The target was a virulence protein from Bacteroidales, or possibly one domain of it.

Target sequence: MDRGIITISDTGTVFMPAISVWMTQPEIADLFGVYCSDIRKAIRSIYKAHEADEQETMRCISNDDRTSMDVYSLEMVINIAFRLRSRESLYFRQHLMRVLHPDNKNTDCLLLYMTGYKERMLFS

Starting nanobody, numbered sequentially along the chain: QLQLVESGGGLVQAGGSMRLSCAASGTTRIMLSGWHRQAPGKQRELVAKILYSLTVYDDSVKGRFTISRDNTKNTVYLQMNSLKVEDTAVYYCAAVEESDPFKEYWGQGTQVTVSS

This is the structural model for those sequences.
Amino acid sequence: MDRGIITISDTGTVFMPAISVWMTQPEIADLFGVYCSDIRKAIRSIYKAHEADEQETMRCISNDDRTSMDVYSLEMVINIAFRLRSRESLYFRQHLMRVLHPDNKNTDCLLLYMTGYKERMLFS
Amino acid sequence: QLQLVESGGGLVQAGGSMRLSCAASGTTRIMLSGWHRQAPGKQRELVAKILYSLTVYDDSVKGRFTISRDNTKNTVYLQMNSLKVEDTAVYYCAAVEESDPFKEYWGQGTQVTVSS
Repeated sequence: MDRGIITISDTGTVFMPAISVWMTQPEIADLFGVYCSDIRKAIRSIYKAHEADEQETMRCISNDDRTSMDVYSLEMVINIAFRLRSRESLYFRQHLMRVLHPDNKNTDCLLLYMTGYKERMLFS
Repeated sequence: QLQLVESGGGLVQAGGSMRLSCAASGTTRIMLSGWHRQAPGKQRELVAKILYSLTVYDDSVKGRFTISRDNTKNTVYLQMNSLKVEDTAVYYCAAVEESDPFKEYWGQGTQVTVSS
């Protein structure tokens, strides 16, 4: 399955992929500059608090080498970002708030993504 | 096709409170919801947006209005407190599905009238 992976540059630029985000715990840890244990703790807390639906935000997928891995949706990555205190999680939260700001008057979801992508950052 | 149905509007005195609801039909997941309003003779303006758990507000309503969602009911709410006559408008719910980000759906609108 092709997976969208979010990255953040050294200067704090957030790169949103053009396809649906599905990220592993190590990939989320790398994104936010934290340990995988921090990600596991955040995920457990989010599901325990019923802040996201596990059926809708997590999948198990197969790799080419016959191993499998759990991947998490954009919704889950967003929820995790708000539980972390890293510099990268702050950059990510700031990016989302800027894209969502009310003076951004795009009413089409594609137009919202393309405006953010062309001018500032990708959002998927 | 996603259908959005607003409810909860009506007449309220200035300083009062009111809660609007917007129920989405079907089983599709909603990634982005929002409330817009249009006063007579004015352009439709954004009031609030919610992307999953993230919320943003127009400055004119910040601190007085709260947007929220209940995923189990596929419903978004707008709690309006400390209402002013200037808040009088038709309020519209809008939503974008996860599965079709090119399509923004709109409700029929509900009238909110704030009297002095």

All structures and binding changes described here were predicted by computation, not observed in experiments.

## Variant 1: positions 29 and 31

The binder mutations Arg29→Tyr and Met31→Tyr, both in CDR1, together scored far below the starting design, which remained the reference. Arg29 had formed salt bridges with the target's Glu56 and Glu75, whereas Met31 had no consistent partner. The variant could not be placed reliably on the target. Removing a positive charge from between two acidic side chains was a plausible cause, although the added bulk at position 31 could also have contributed.

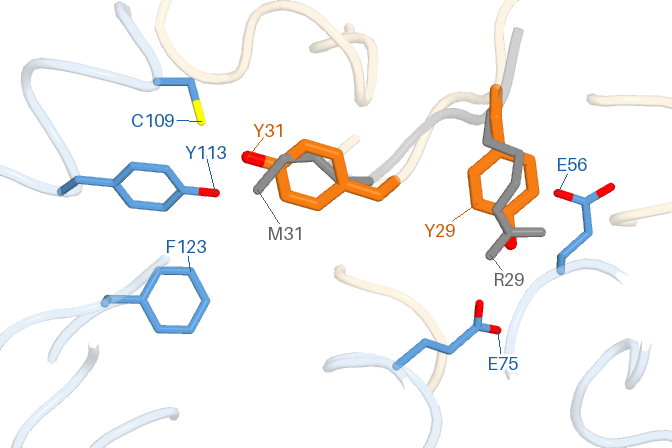
Arg29→Tyr and Met31→Tyr are overlaid on the reference pose, with old side chains gray, new ones orange, and target residues, including Glu56, Glu75 and Tyr113, blue. The close-ups each come from a single predicted structure, whose polar contacts are dashed; the description keeps to bonds found in a majority of the models.

## Variant 2: position 56

Val56→Gly, in CDR2, was predicted to diminish binding and was not kept. The valine had rested against Met97, Leu100 and Pro102 of the target, and with glycine no dependable binding arrangement emerged. Glycine offers no side chain to such a nonpolar patch and also loosens the backbone, either of which may have mattered.

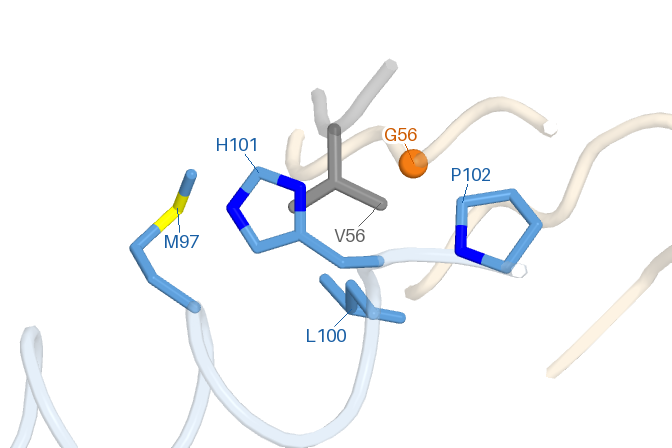
Val56→Gly is shown beside target residues Met97, Leu100, His101 and Pro102.

## Variant 3: positions 33 and 56

Pairing Ser33→Ala in CDR1 with the same Val56→Gly gave a predicted gain, and both mutations entered the reference. Ser33 had lacked a stable contact, while Ala33 grazed the target's Cys109. Gly56 kept only a faint contact with target Leu100. The binder also shifted, bringing its Pro101 against target Ile19 and drawing its Leu51 away from Leu100.

Because the glycine alone had been disfavored, the comparison credited alanine with the improvement, at least alongside Gly56. A methyl group may have suited the nonpolar cysteine better than a hydroxyl, which needs a hydrogen-bond partner when buried.

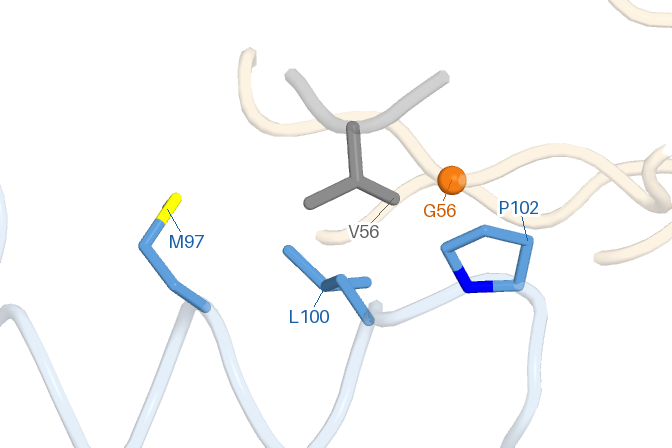
Val56→Gly is shown with target residues Met97, Leu100 and Pro102.

## Variant 4: positions 32 and 49

Leu32→Tyr in CDR1, combined with Lys49→Tyr in CDR2, was strongly disfavored by the calculation. Leu32 had lain against the target's Cys109 and Leu110. Lys49 had hydrogen-bonded to the backbone of target Val99 while contacting Leu100. The variant had no well-defined position on the target. Rigid rings probably could not reproduce the fit of the leucine or the flexible reach of the lysine, but the two effects could not be separated.

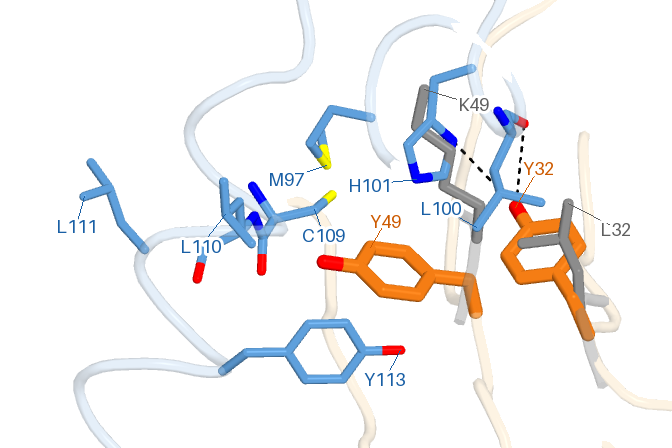
Leu32→Tyr and Lys49→Tyr appear among target residues including Leu100, Cys109 and Leu110.

## Variant 5: position 33

Ala33→Val produced a large predicted loss, so alanine stayed. In place of the light touch between this CDR1 residue and target Cys109, the model gave no trustworthy complex. Valine adds two methyl groups close to the backbone. Taken with the serine comparison, the result suggested a site that preferred a nonpolar side chain but had room only for a very small one.

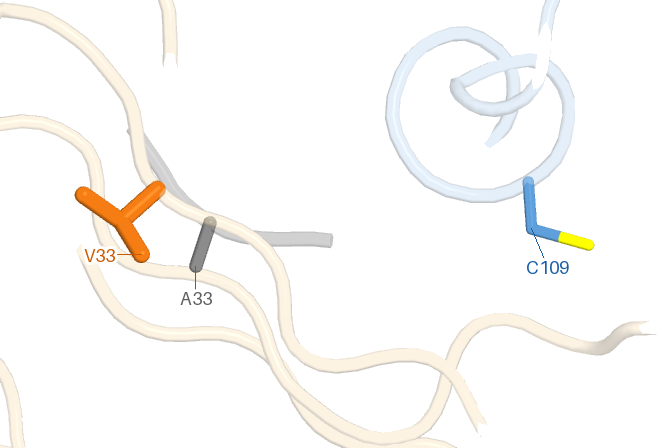
Ala33→Val is shown next to target Cys109.

## Variant 6: position 54

With Leu54→Val in CDR2, the nanobody was predicted to bind far worse. Leu54 had reached a hydrophobic cluster formed by the target's Phe82, Leu96, Met97 and Leu100, and the valine variant's placement was uncertain. Valine is also hydrophobic, but it is shorter and branches earlier, so length and shape appeared to matter here.

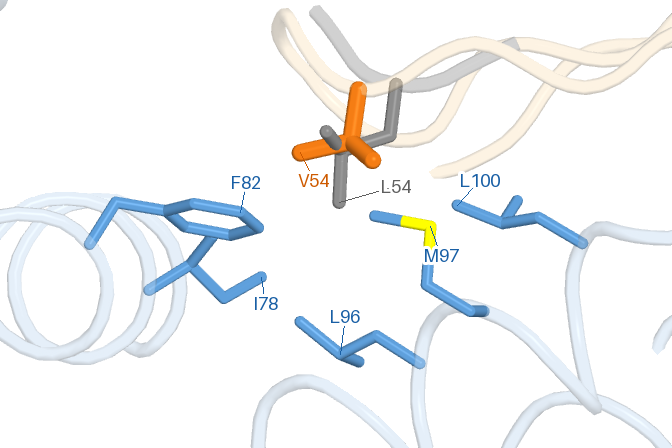
Leu54→Val is shown with target residues Ile78, Phe82, Leu96, Met97 and Leu100.

## Variant 7: position 95

The CDR3 mutation Ala95→Ser scored far below the reference. Ala95 had only brushed target Cys109, yet the serine variant lacked a reliable binding mode. So slight a contact did not explain the size of the loss. One possibility was that a hydroxyl was poorly accommodated near this cysteine, as suspected at position 33.

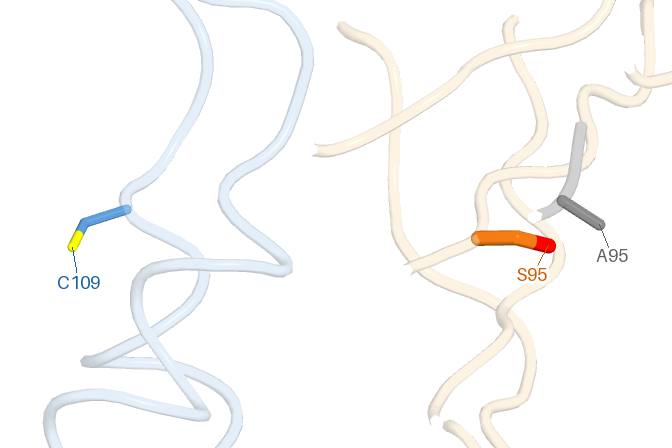
Ala95→Ser is drawn beside target Cys109.

## Variant 8: position 52

Tyr52→Val, in CDR2, was predicted to diminish binding sharply. The tyrosine had covered Leu74, Glu75 and Ile78 on a target helix, and without it the model could not settle on a complex. A broad aromatic ring can span neighboring helical turns, a distance that valine was probably too small to bridge.

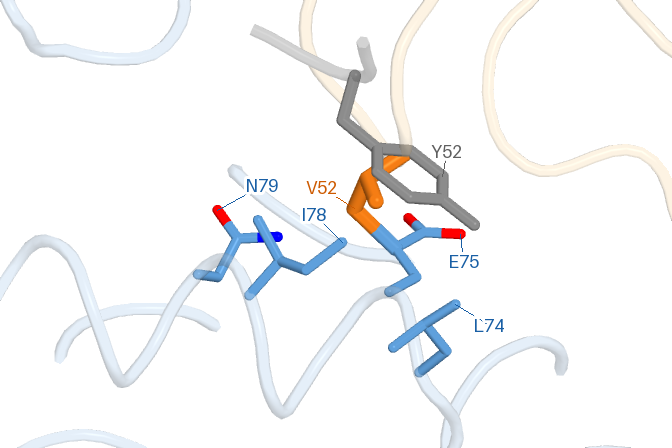
Tyr52→Val is shown with target residues Leu74, Glu75, Ile78 and Asn79.

## Variant 9: position 58

Asp58→Gly, in CDR2, was favored by the calculation and was carried forward. Both residues made only marginal contact with target Pro102, so the contact changes lay elsewhere. The binder's Leu32 now met target Leu111, its framework Leu46 met Leu110, and its Ser99 formed a backbone hydrogen bond with Ser20. Removing a charge or freeing the backbone may have let the nanobody seat more closely against these target loops.

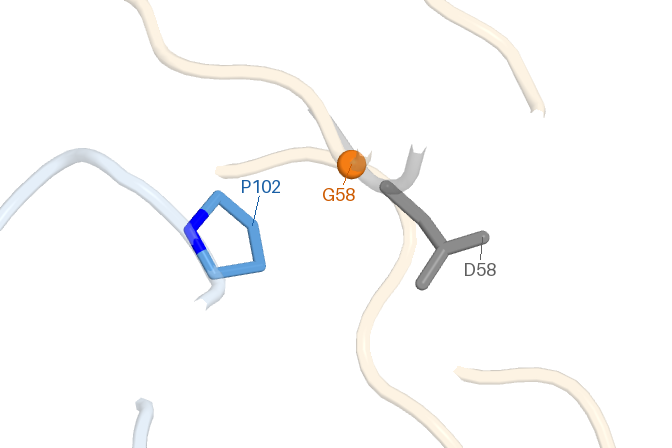
Asp58→Gly is shown near target Pro102.

## Variant 10: positions 52 and 102

Tyr52→Arg in CDR2 and Phe102→Met in CDR3 together brought a large predicted loss relative to the new reference. Tyr52 had lain along the target's Leu74, Glu75 and Ile78, and Phe102 against Ala18, but the variant's contacts could not be assigned with confidence. Arginine might in principle have paired with Glu75. The outcome instead fitted the need for a ring suggested by variant 8, although a cost from the methionine could not be excluded.

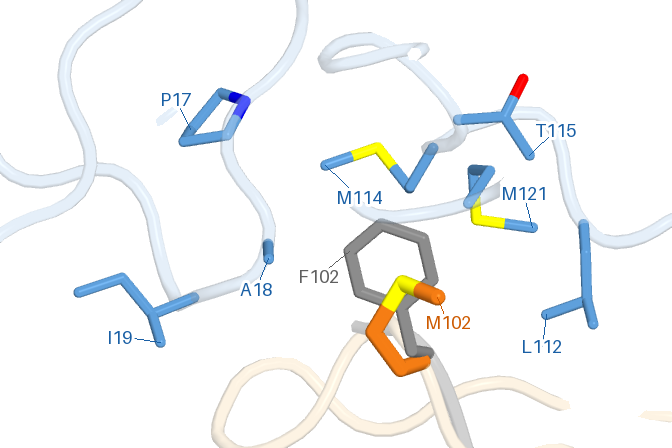
Phe102→Met is overlaid on the reference pose near target residues including Pro17, Ala18 and Ile19.

## Variant 11: positions 54 and 96

Leu54→Val in CDR2, this time with Val96→Ile in CDR3, scored far below the reference. Val54 still reached the target's Phe82, Met97 and Leu100 but missed Leu96, and Ile96 did not maintain the contact that binder Val96 had made with target Leu111.

The nanobody moved as well. Its Leu51 regained target Leu100, but its Met31, Leu32 and Leu46 lost their respective contacts with Leu74, Leu111 and Leu110. Since Val54 alone had been strongly disfavored in an earlier reference, the isoleucine's share of the loss remained unclear.

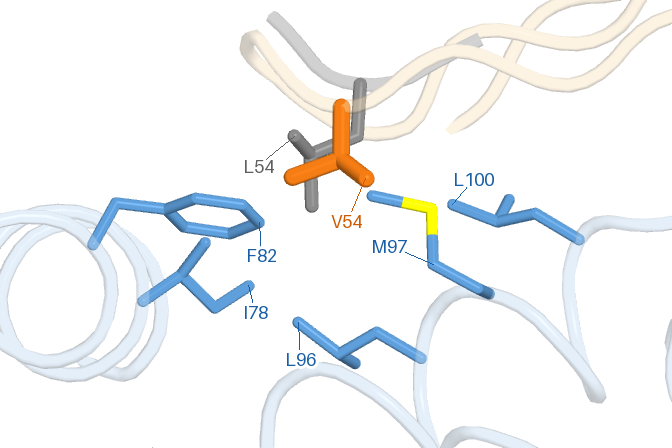
Leu54→Val appears with target residues Ile78, Phe82, Leu96, Met97 and Leu100.

## Variant 12: position 32

The calculation strongly disfavored Leu32→Ala in CDR1. In the current reference, this leucine sat against the target's Leu111 and Tyr113, and trimming it to a methyl group left no convincing complex. Its hydrophobic bulk therefore seemed important for holding this stretch of the target.

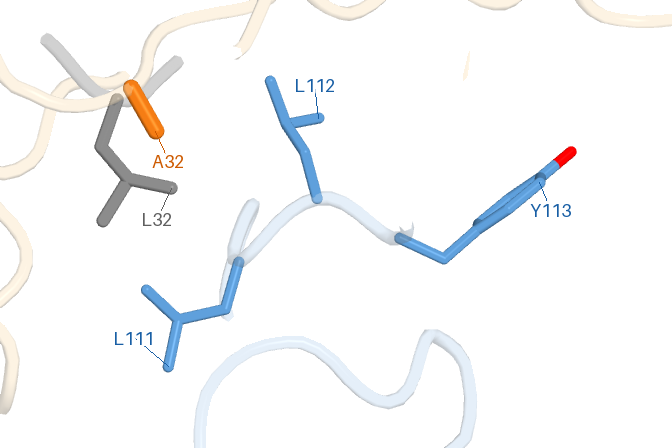
Leu32→Ala is shown beside target residues Leu111, Leu112 and Tyr113.

## Variant 13: position 49

A large predicted loss followed Lys49→Gly in CDR2. The hydrogen bond to the backbone of target Val99 disappeared, and contact with Leu100 became minimal. Although binder Leu51 picked up Leu100, other binder residues lost interactions: Arg29 its salt bridge with Glu56, Leu32 its contact with Leu111, and Ser99 its hydrogen bond with Ser20. Lysine, with a hydrocarbon stem and a hydrogen-bonding tip, apparently helped to align the wider interface.

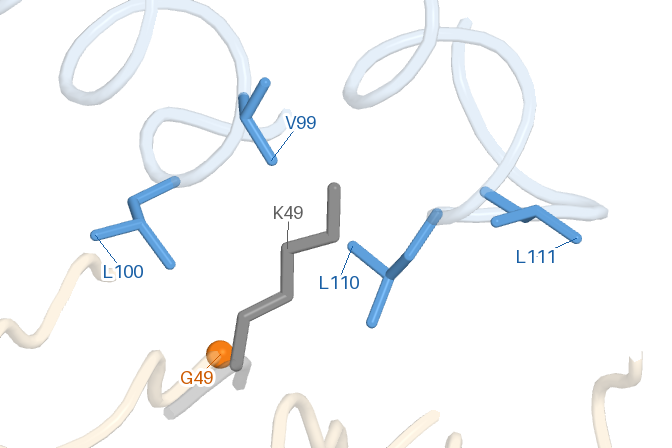
Lys49→Gly is shown with target residues Val99, Leu100, Leu110 and Leu111.

## Variant 14: positions 32 and 104

The variant carrying Leu32→Asp in CDR1 and Glu104→Phe in CDR3 was predicted to bind far worse. Both original residues had contacted target Leu111, and Leu32 had also met Tyr113. No reliable arrangement was found for their replacements. Burying a carboxylate against nonpolar groups is costly, which made aspartate a likely contributor, but the phenylalanine was not tested alone.

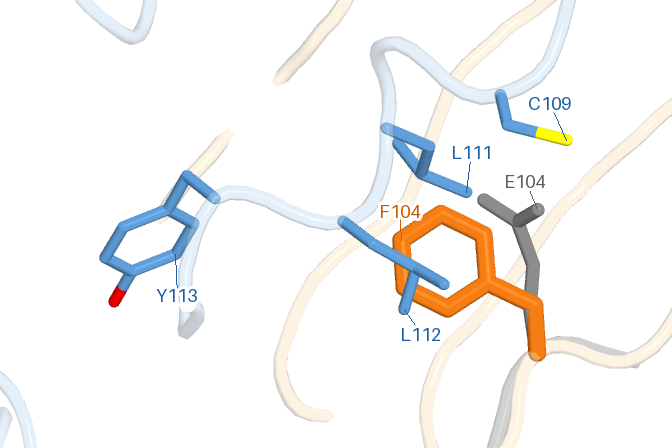
Glu104→Phe is overlaid on the reference pose with target residues Cys109, Leu111, Leu112 and Tyr113.

## Variant 15: position 102

Phe102→Gly, in CDR3, was predicted to boost binding and joined the reference. The ring had leaned on target Ala18, whereas glycine scarcely reached it, so the contacts did not account for the gain. Glycine may have allowed an easier turn after the binder's Pro101, or relieved crowding.

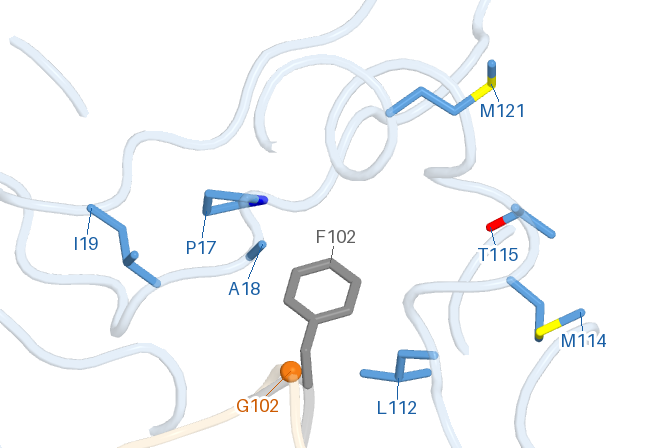
Phe102→Gly is shown near target residues including Pro17, Ala18, Ile19 and Met114.

## Variant 16: position 51

Leu51→His, in CDR2, scored far below the reference and was not retained. Leucine had nestled against the target's Ile78, while the histidine variant could not be positioned with any certainty. A polar, flat imidazole was presumably a poor match for this aliphatic surface.

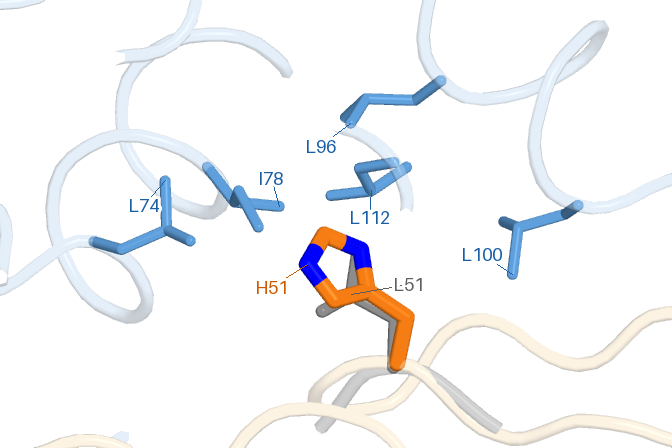
Leu51→His is overlaid on the reference pose among target residues including Leu74, Ile78 and Leu100.

## The final design

The best design was variant 15, which carried Ser33→Ala, Val56→Gly, Asp58→Gly and Phe102→Gly. It scored far above the starting nanobody, and its interface was modelled with confidence.

Final sequence: QLQLVESGGGLVQAGGSMRLSCAASGTTRIMLAGWHRQAPGKQRELVAKILYSLTGYGDSVKGRFTISRDNTKNTVYLQMNSLKVEDTAVYYCAAVEESDPGKEYWGQGTQVTVSS

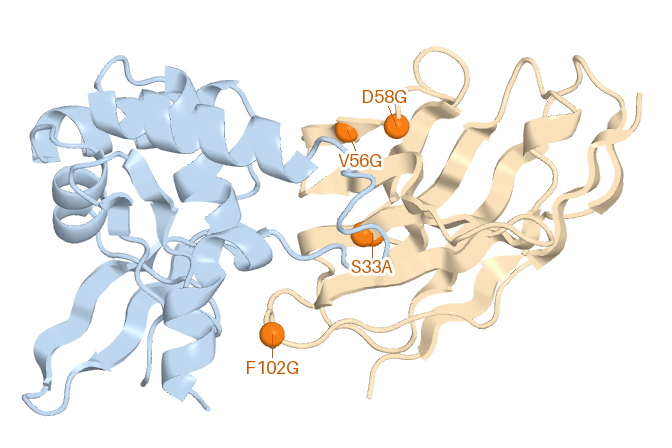
The final complex is shown with the target pale blue, the binder pale orange, and the side chains that differ from the start as orange spheres.

On the target's helices, the predictions favored hydrophobic side chains of sufficient reach. The binder's Leu51 met Ile78, its Tyr52 spanned Leu74, Glu75 and Ile78, and its Leu54 met Phe82 and Leu100. A second nonpolar cluster gathered around the target's loop residue Leu110, involving binder Leu32, His36, Leu46 and Ala94, with Val96 on the adjacent Leu111.

Long, positively charged side chains appeared to suit two polar sites: binder Lys49 at the backbone of target Val99 and, less certainly, Arg29 at Glu56 and Glu75. The final model also paired binder Arg44 with target Asp108 and joined CDR3 to target Ser20 through backbone hydrogen bonds, though no variant tested these directly.

Elsewhere the predictions favored small binder residues, with alanine at 33 and 95 and glycine at 58 and 102. Glycine at 56 was favored only in company with Ala33. They argued against shortening the side chains at 32, 49, 52 or 54, enlarging Ala33, or introducing polar groups at 51 or 95.